# Redesigning a minibinder against a DUF2237 protein

The target is a DUF2237 domain-containing protein from Burkholderiales.

Target sequence: MATITAHYRRFFASSIACLGTVLISTSAFAQTPNKSEADPALLNVLNQPLQSCSQAPQTGYLRNGYCAVTAQDAGVHGVCALMDAQFLAYTKSQGNDLSTPNPKLRFPGLKPGDHWCVCAGRWQQALDAGVAPKVVLAATSKDVLDSLFLDDLAKHAVDPPAHLPPPQLP

Starting binder sequence: NRAEEKRRRLFRQLAIHRFIQEYGDDYEFLAFQLEGLTATLLVRKGDDEFTYTAEYTEEDPYNFLDI

Backbone model:
């Protein structure tokens, strides 16, 4: 049960100055906005254009085949994962039933071999249990790096880069 | 340690989502702190900064629509 308490305070001129500093240097919630950075919903974890994860089944929070993450996407459905039997069984045992069709949500039910945009938290949960499925980095949204580590994703990648990018700050 | 950082990132994602559900998505998130199951966000919109504090359960990070 979550208890939510908001504390409100107003900062004067110094808060405005700190705003500029925060935009440049803070990594607390997302990377500091960078002038060279394109829309994060359109970039993959390699900082390249996000590729399609799957058109059959048509995946993504928006069901457009891309693991694009929007503000309304509570689960951050940004990990393009290749389904296998062990992951499907495990994540179902944890309350994430990806095998049963749900037509109301345009969810076809998944089988081993399907690609799907899975929740970042569920991918991490599977990783901690030793059953994380393989991923496609080119189709995995940069937004998942808010909660996942790139080196973990890369170790499970079907498309690993020749060299890992420098570590991302949290 | 790495396990501690992974846990912190998971609860940060949850806290940001719950904040957006309550206040909308036009805020800047400046900082995050997790003390046990109590999460604190520092947020800003224009000249206004405030803290947002919530207490969660271990299961709350998985209380999302999964598909």
């Amino acid at each position: 049960m979550a208890t939510i308490t908001a504390h409100y305070r107003r900062f004067f001129a110094s808060s405005i100055a700190c705003l500029g500093t925060v935009l440049i240097s803070t990594s607390a919630f997302a990377q500091t906005p960078n002038k060279s950075e394109a829309d994060p919903a359109l970039l993959n974890v390699l900082n390249q254009p996000l590729q399609s994860c799957s058109q059959a089944p048509q995946t993504g929070y928006l069901r457009n085949g891309y693991c694009a993450v929007t503000a309304q996407d509570a689960g951050v459905h940004g990990v393009c994962a290749l389904m296998d039997a062990q992951f499907l069984a495990y994540t179902k045992s944890q309350g994430n039933d990806l095998s049963t069709p749900n037509p109301k949500l345009r969810f076809p039910g998944l089988k081993p071999g399907d690609h799907w945009c899975v929740c970042a938290g569920r991918w991490q949960q599977a990783l901690d249990a030793g059953v994380a499925p393989k991923v496609v980095l080119a189709a995995t949204s940069k937004d998942v790096l808010d909660s996942l580590f790139l080196d973990d994703l890369a170790k499970h990648a079907v498309d690993p880069p020749a060299h890992l990018p420098p570590p991302q700050l949290p | 340690n790495r396990a501690e950082e992974k846990r912190r990132r998971l609860f940060r994602q949850l806290a940001i989502h719950r904040f957006i559900q309550e206040y909308g998505d036009d805020y800047e998130f400046l900082a995050f702190q997790l003390e046990g199951l109590t999460a604190t966000l520092l947020v800003r919109k224009g000249d206004d900064e405030f803290t947002y504090t919530a207490e969660y359960t271990e299961e709350d990070p998985y209380n999302f629509l999964d598909i």

Every structure and every effect on binding described here is a computational prediction, not a measurement.

## Candidate 1: F64V

The binder's Phe64 sits in a loop, resting against target Ala74 and Gly75. If the binder takes on F64V, its engagement will likely be impaired, so the starting design remains the parent, the best design so far. No reliable bound arrangement emerges. Valine may be too small to cover this patch.

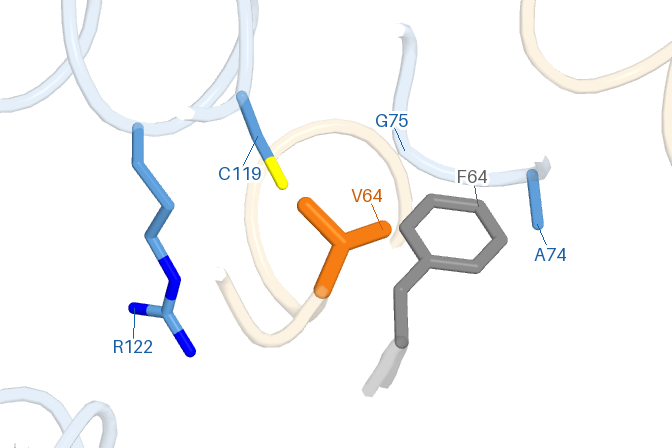
F64V near target Ala74 and Gly75, with the old side chain gray, the new one orange and target residues blue. Throughout, dashed lines are the polar contacts of just the one model drawn; the text goes by what most predictions agree on, which may be fewer bonds.

## Candidate 2: D25F

Asp25, in a binder loop, has no consistent target contact. The expectation is that D25F weakens binding, and the parent stays. The complex becomes uncertain, for reasons the contacts do not reveal.

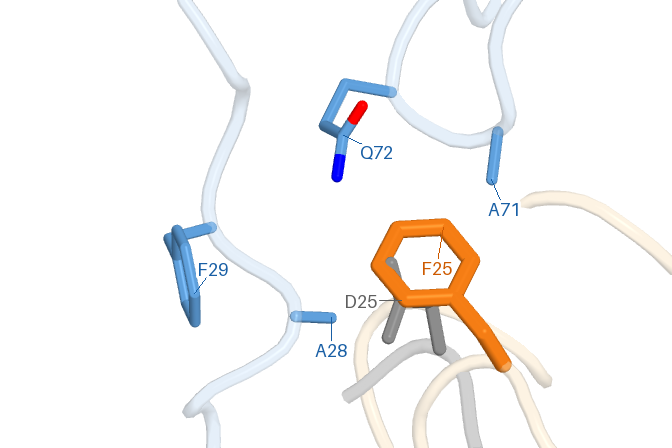
D25F with target Ala28, Phe29, Ala71 and Gln72.

## Candidate 3: K6S

On the binder's helix, Lys6 touches target Gln124 and Phe149 and forms a salt bridge with Asp152. Predicted engagement intensifies with K6S, making this the new parent. Ser6 hydrogen-bonds to target Gln124, the binder shifts, and its Leu10 reaches target Gly121. A short polar side chain may let the helix settle better, outweighing the lost salt bridge.

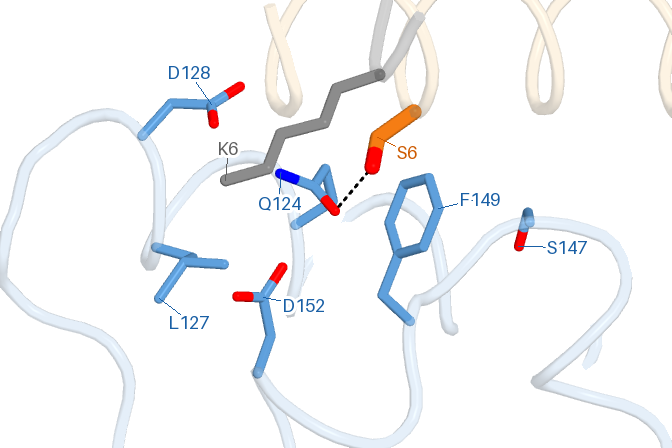
K6S with target Gln124, Phe149 and Asp152.

## Candidate 4: I16K

Ile16, farther along the binder's helix, has no regular target partner. With I16K, computed binding is up against the parent, and the replacement is carried forward alongside K6S.

Lys16 finds no steady partner either, but the binder moves. Its Arg12 gains a salt bridge to target Asp146, while its Phe50 and Tyr52 leave target Tyr8 and Ile4, respectively. The benefit appears indirect.

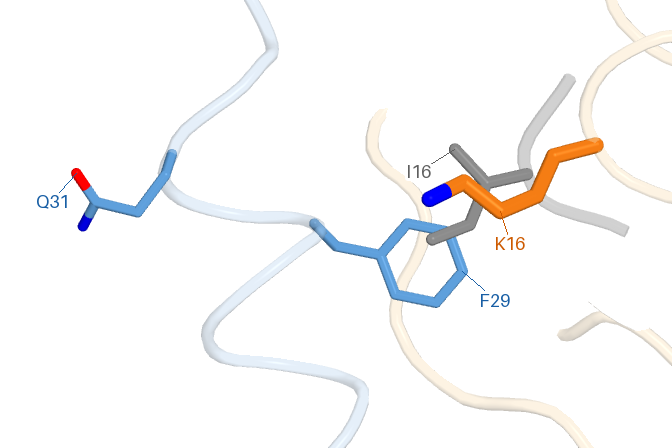
I16K with target Phe29 and Gln31.

## Candidate 5: T53E

Thr53, on the binder's third strand, pairs backbone to backbone with target Thr3. After T53E, the binder is predicted to hold on more loosely than the parent, which is retained. In the shifted complex, Glu53 only grazes target Met1, Ala2, Thr3 and Tyr8. Threonine favors strand geometry more than glutamate does, which may explain how a side chain change costs a backbone bond.

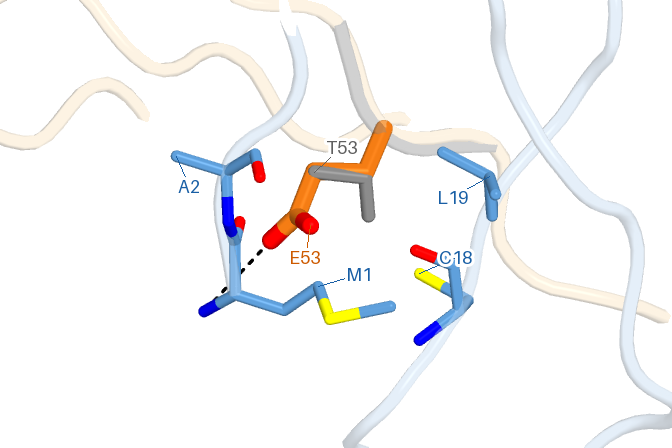
T53E with target Met1 and Ala2, the old binder overlaid on the new pose.

## Candidate 6: R8K, F29W, E49D, F64P

The binder's helical Arg8 and first-strand Phe29 lack steady target contacts. Its third-strand Glu49 pairs with the backbone of target His7, and its Phe64 lies against target Ala74, Gly75 and Cys119. With all four replacements, engagement will likely be severely impaired, so none is kept.

Asp49 loses the pairing and Pro64 touches only target Gly75, although binder Phe50 regains target Tyr8. Either loss could matter, but their effects cannot be separated.

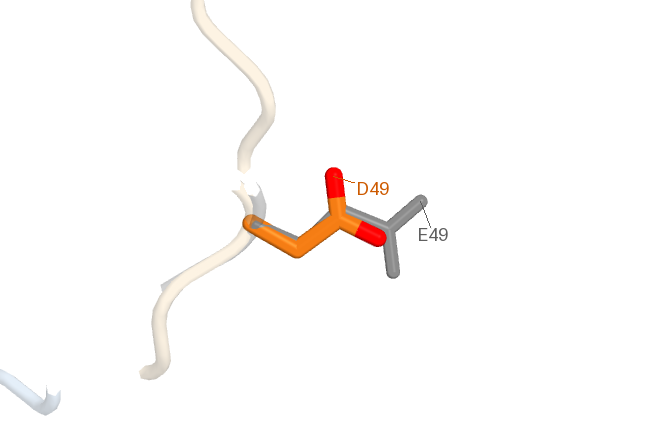
E49D with the old binder overlaid on the new pose and no target residue near enough to draw.

## Candidate 7: F29K, F32L, E49V, Y52Q

Binder Phe29 and Phe32, on the first strand, have no consistent target partners. On the third, Glu49 pairs with target His7 and Tyr52 touches target Ala2. The forecast is that this set greatly weakens binding, and the parent stands. No dependable complex emerges; removing three aromatic side chains might disturb the binder's own fold.

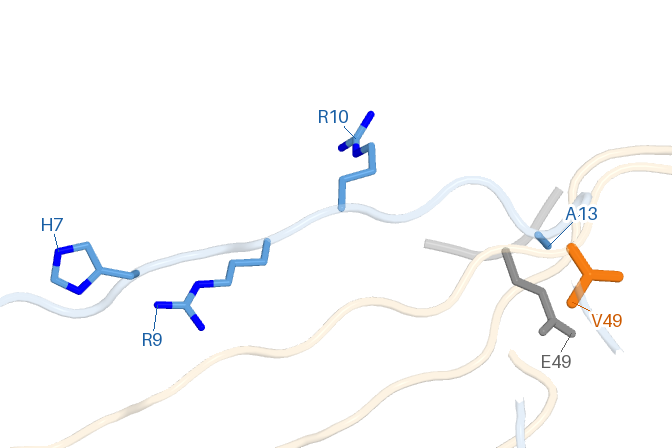
E49V with target His7, Arg9, Arg10 and Ala13.

## Candidate 8: A31L, E49G, F64L, D66Y

Besides binder Glu49 and Phe64, this set changes first-strand Ala31, which lacks steady target contact, and loop residue Asp66. That aspartate forms a salt bridge with target Arg122, touches Asn96 and bonds through its backbone to His77. Modelled engagement wanes sharply, and the set is dropped. The binder cannot be placed reliably. A flexible glycine in the strand and a bulky tyrosine at a polar site are both plausible causes.

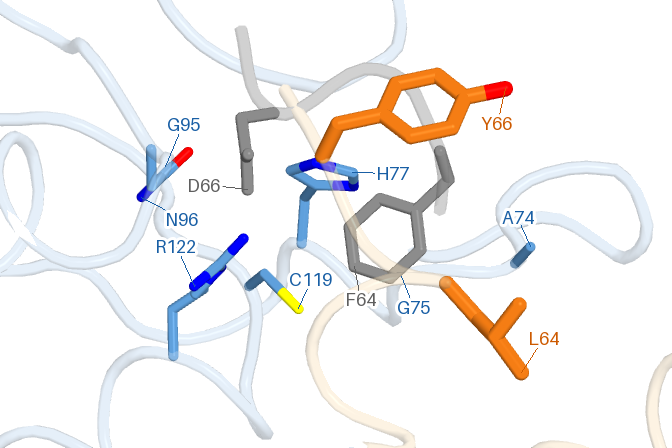
D66Y and F64L with target Ala74, Gly75, His77, Asn96 and Arg122.

## Candidate 9: D66N

Here binder Asp66, the salt-bridge partner of target Arg122, changes alone. D66N leaves predicted binding about flat, so the parent stays. Despite a shift, Asn66 keeps the contacts with target His77 and Asn96 and hydrogen-bonds to Arg122. The charge seems dispensable when a similarly shaped polar group takes over.

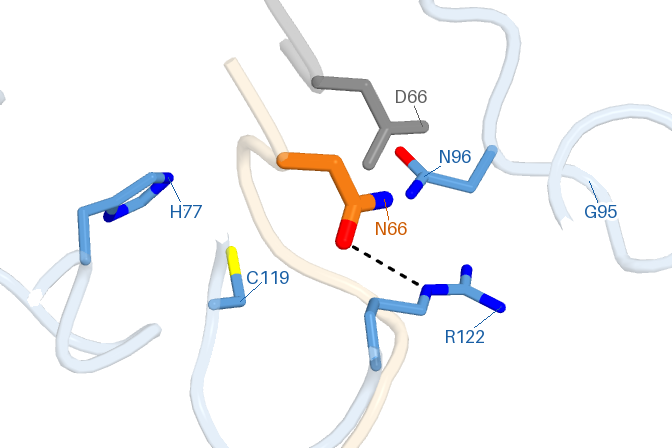
D66N with target His77, Asn96 and Arg122.

## Candidate 10: L30F

Leu30, on the binder's first strand, makes no lasting target contact. After L30F, the binder is expected to hold on far more loosely than the parent, which remains in place. No trustworthy complex results. The contacts offer no explanation, though a larger ring might crowd the binder's fold.

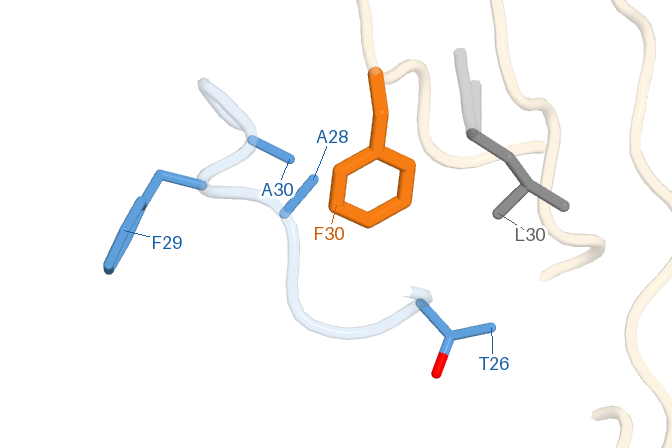
L30F with target Thr26, Ala28, Phe29 and Ala30.

## Candidate 11: S6M, K16P, F29V, L30Q

Binder Ser6 hydrogen-bonds to target Gln124, while the other three positions lack regular partners. If the binder takes these replacements, engagement will likely suffer badly, so they are discarded. Its placement becomes uncertain. Methionine cannot reproduce serine's hydrogen bond and proline tends to break helices, but neither is tested alone.

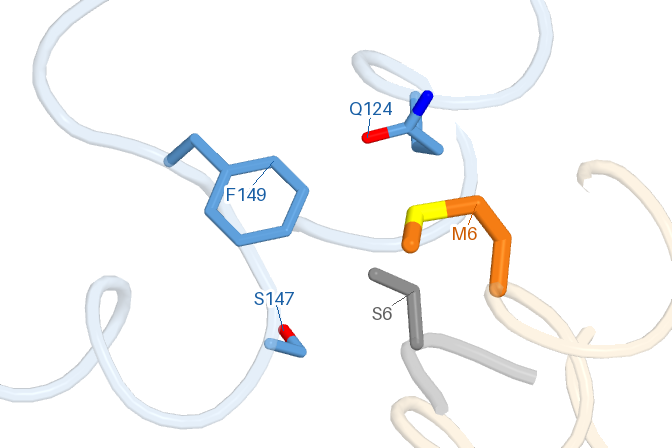
S6M with target Gln124, Ser147 and Phe149.

## Candidate 12: F64I

The parent's Phe64 covers target Ala74, Gly75 and Cys119. The prediction is that F64I leaves binding essentially unchanged, and phenylalanine stays. The binder shifts, with Ile64 retaining target Ala74 and Gly75. Set beside valine's result on an earlier parent, this suggests that sufficient bulk matters more than an aromatic ring.

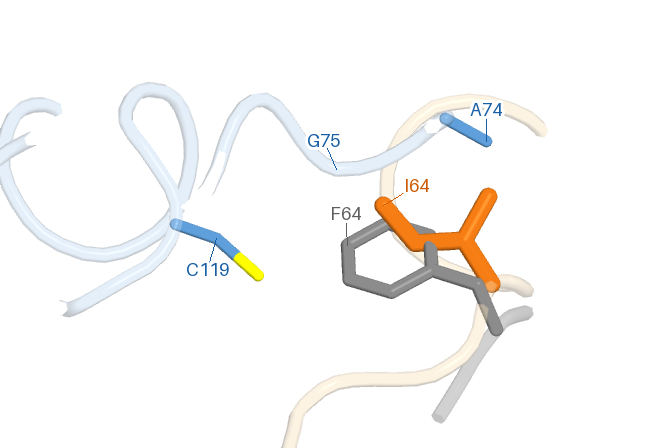
F64I with target Ala74, Gly75 and Cys119.

## Candidate 13: R9H, H17I, F29I, Y52Q

On the binder's helix, Arg9 touches target Ser147 and Phe149, and His17 touches target Ala74. Binder Tyr52 meets target Ala2, while Phe29 has no steady partner. Predicted engagement by this variant falls steeply, leaving the parent in place. With no credible bound structure, lost helix contacts are only one possible cause.

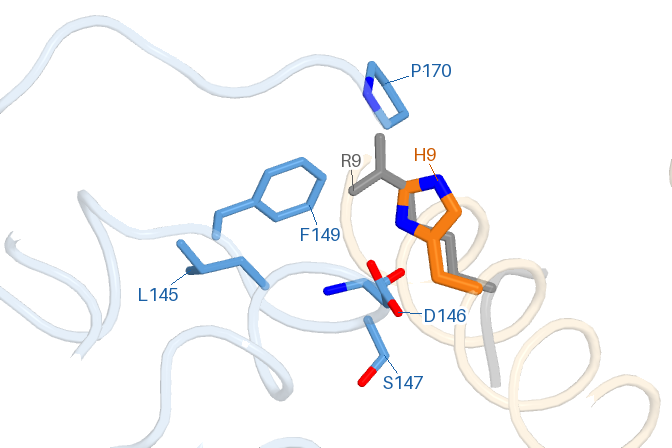
R9H with target Leu145, Asp146, Ser147 and Phe149.

## Candidate 14: L10I, F19M, F29Y, F50L

The binder's helical Leu10 and Phe19 touch target Gly121 and Ile4, respectively. Its Phe50 lies along target Ile4, Thr5 and Ala6, and its Phe29 has no regular contact. With these replacements, computed binding is far below that of the parent, which is kept.

The binder moves, and Ile10 touches target Gly121 and Gln124, but Met19 and Leu50 lose steady contact. Broad aromatic faces may cover the target's strand better, though no single replacement tests this.

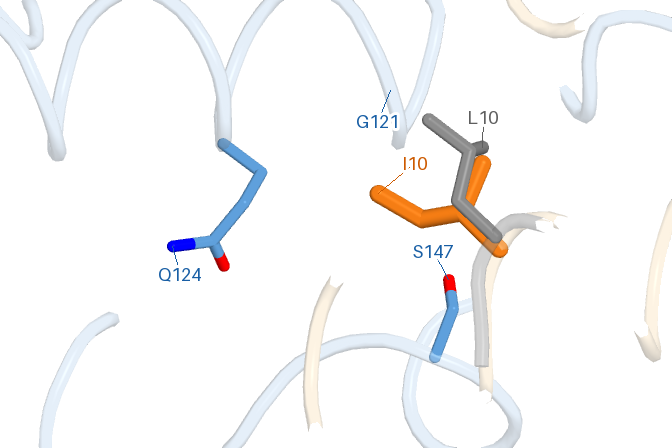
L10I with target Gly121, Gln124 and Ser147.

## Candidate 15: R2T, H17R, Y56F, F64H

Near the binder's N-terminus, Arg2 touches target Phe149 and forms salt bridges with Asp151 and Asp152. Binder His17 and Phe64 both meet the target loop around Ala74, while loop residue Tyr56 has no steady partner. After these replacements, the binder is predicted to hold on far more tightly, and it becomes the parent.

Arg17 hydrogen-bonds to the backbone of target Thr70 and Asp73 and rests against Ala74 and Val76. His64 keeps phenylalanine's contacts and adds a backbone hydrogen bond to target Arg122. Thr2 and Phe56 make no consistent contact, but binder Asn1 takes over Arg2's former partners.

As the binder shifts, its Leu10 and Tyr62 leave target Gly121, and its Asp66 loses the bond to target His77. Arginine's reach toward backbone carbonyls is an attractive explanation for the gain, but the credit belongs to the whole set.

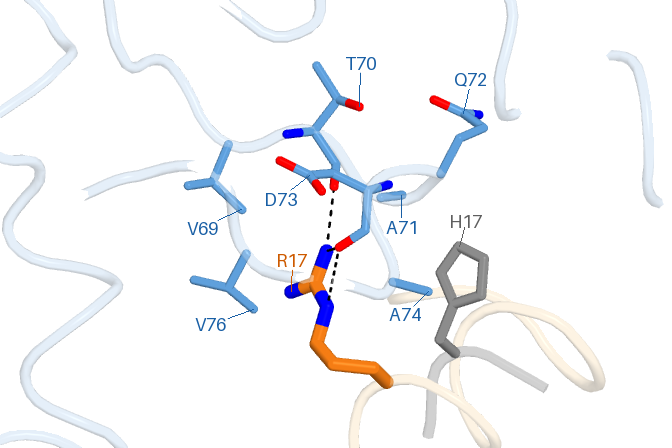
H17R with target Thr70, Asp73, Ala74 and Val76.

## Candidate 16: R9K

Binder Arg9 now hydrogen-bonds to the backbone of target Leu145, Ser147 and Leu148 and touches Phe149. If the binder takes on R9K, engagement will likely be greatly impaired, so arginine stays.

Lys9 lies along target Asp146 through Phe149 but hydrogen-bonds only to Leu145. The binder shifts, losing packing at Ser6 and Leu10 and the Arg12 salt bridge. Since charge is conserved, arginine's broad array of hydrogen-bond donors is probably what matters.

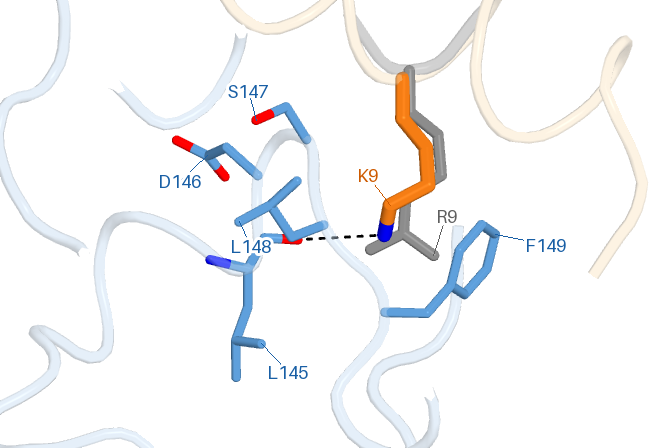
R9K with target Leu145 through Phe149.

## The resulting design

Candidate 15 is the best overall, with far better predicted binding than the start. It carries R2T, K6S, I16K, H17R, Y56F and F64H.

Final sequence: NTAEESRRRLFRQLAKRRFIQEYGDDYEFLAFQLEGLTATLLVRKGDDEFTYTAEFTEEDPYNHLDI

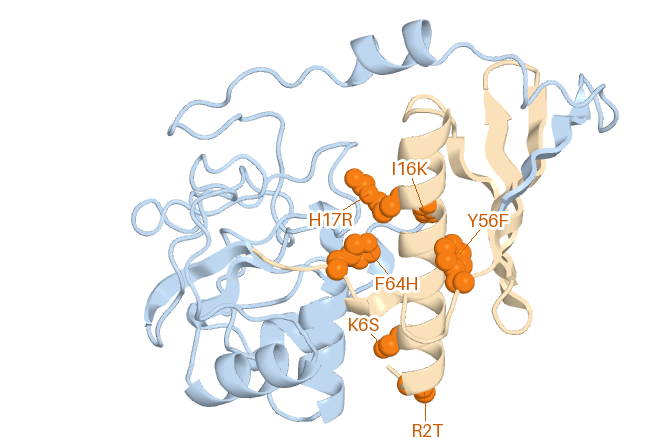
The final complex, with the target pale blue, the binder pale orange and side chains that differ from the start as orange spheres.

## What this target wants from a binder

Along the binder's helix, the predictions favor arginine at position 9 to bond with the target's backbone, and small, polar serine at 6 beside target Gln124. Positive side chains at 12 and 16 complement target Asp146 in the final model. Arginine at 17 suits the target's Thr70 to Val76 loop, although its support comes from a combined change.

The binder's third strand pairs with the target's N-terminal strand through positions 49, 51, 53 and 55. The models favor a strand-forming threonine at 53 and, less certainly, aromatic side chains at 19 and 50 against target Ile4.

In the binder's tail, position 64 appears to need enough bulk to cover target Ala74 and Gly75, as phenylalanine, isoleucine and histidine do. Position 66 accepts aspartate or asparagine beside target Asn96 and Arg122.

The predictions argue against lysine at binder position 9, glutamate at 53 and valine at 64. They also disfavor phenylalanine at 25 or 30, so a position without target contacts is not necessarily free to change.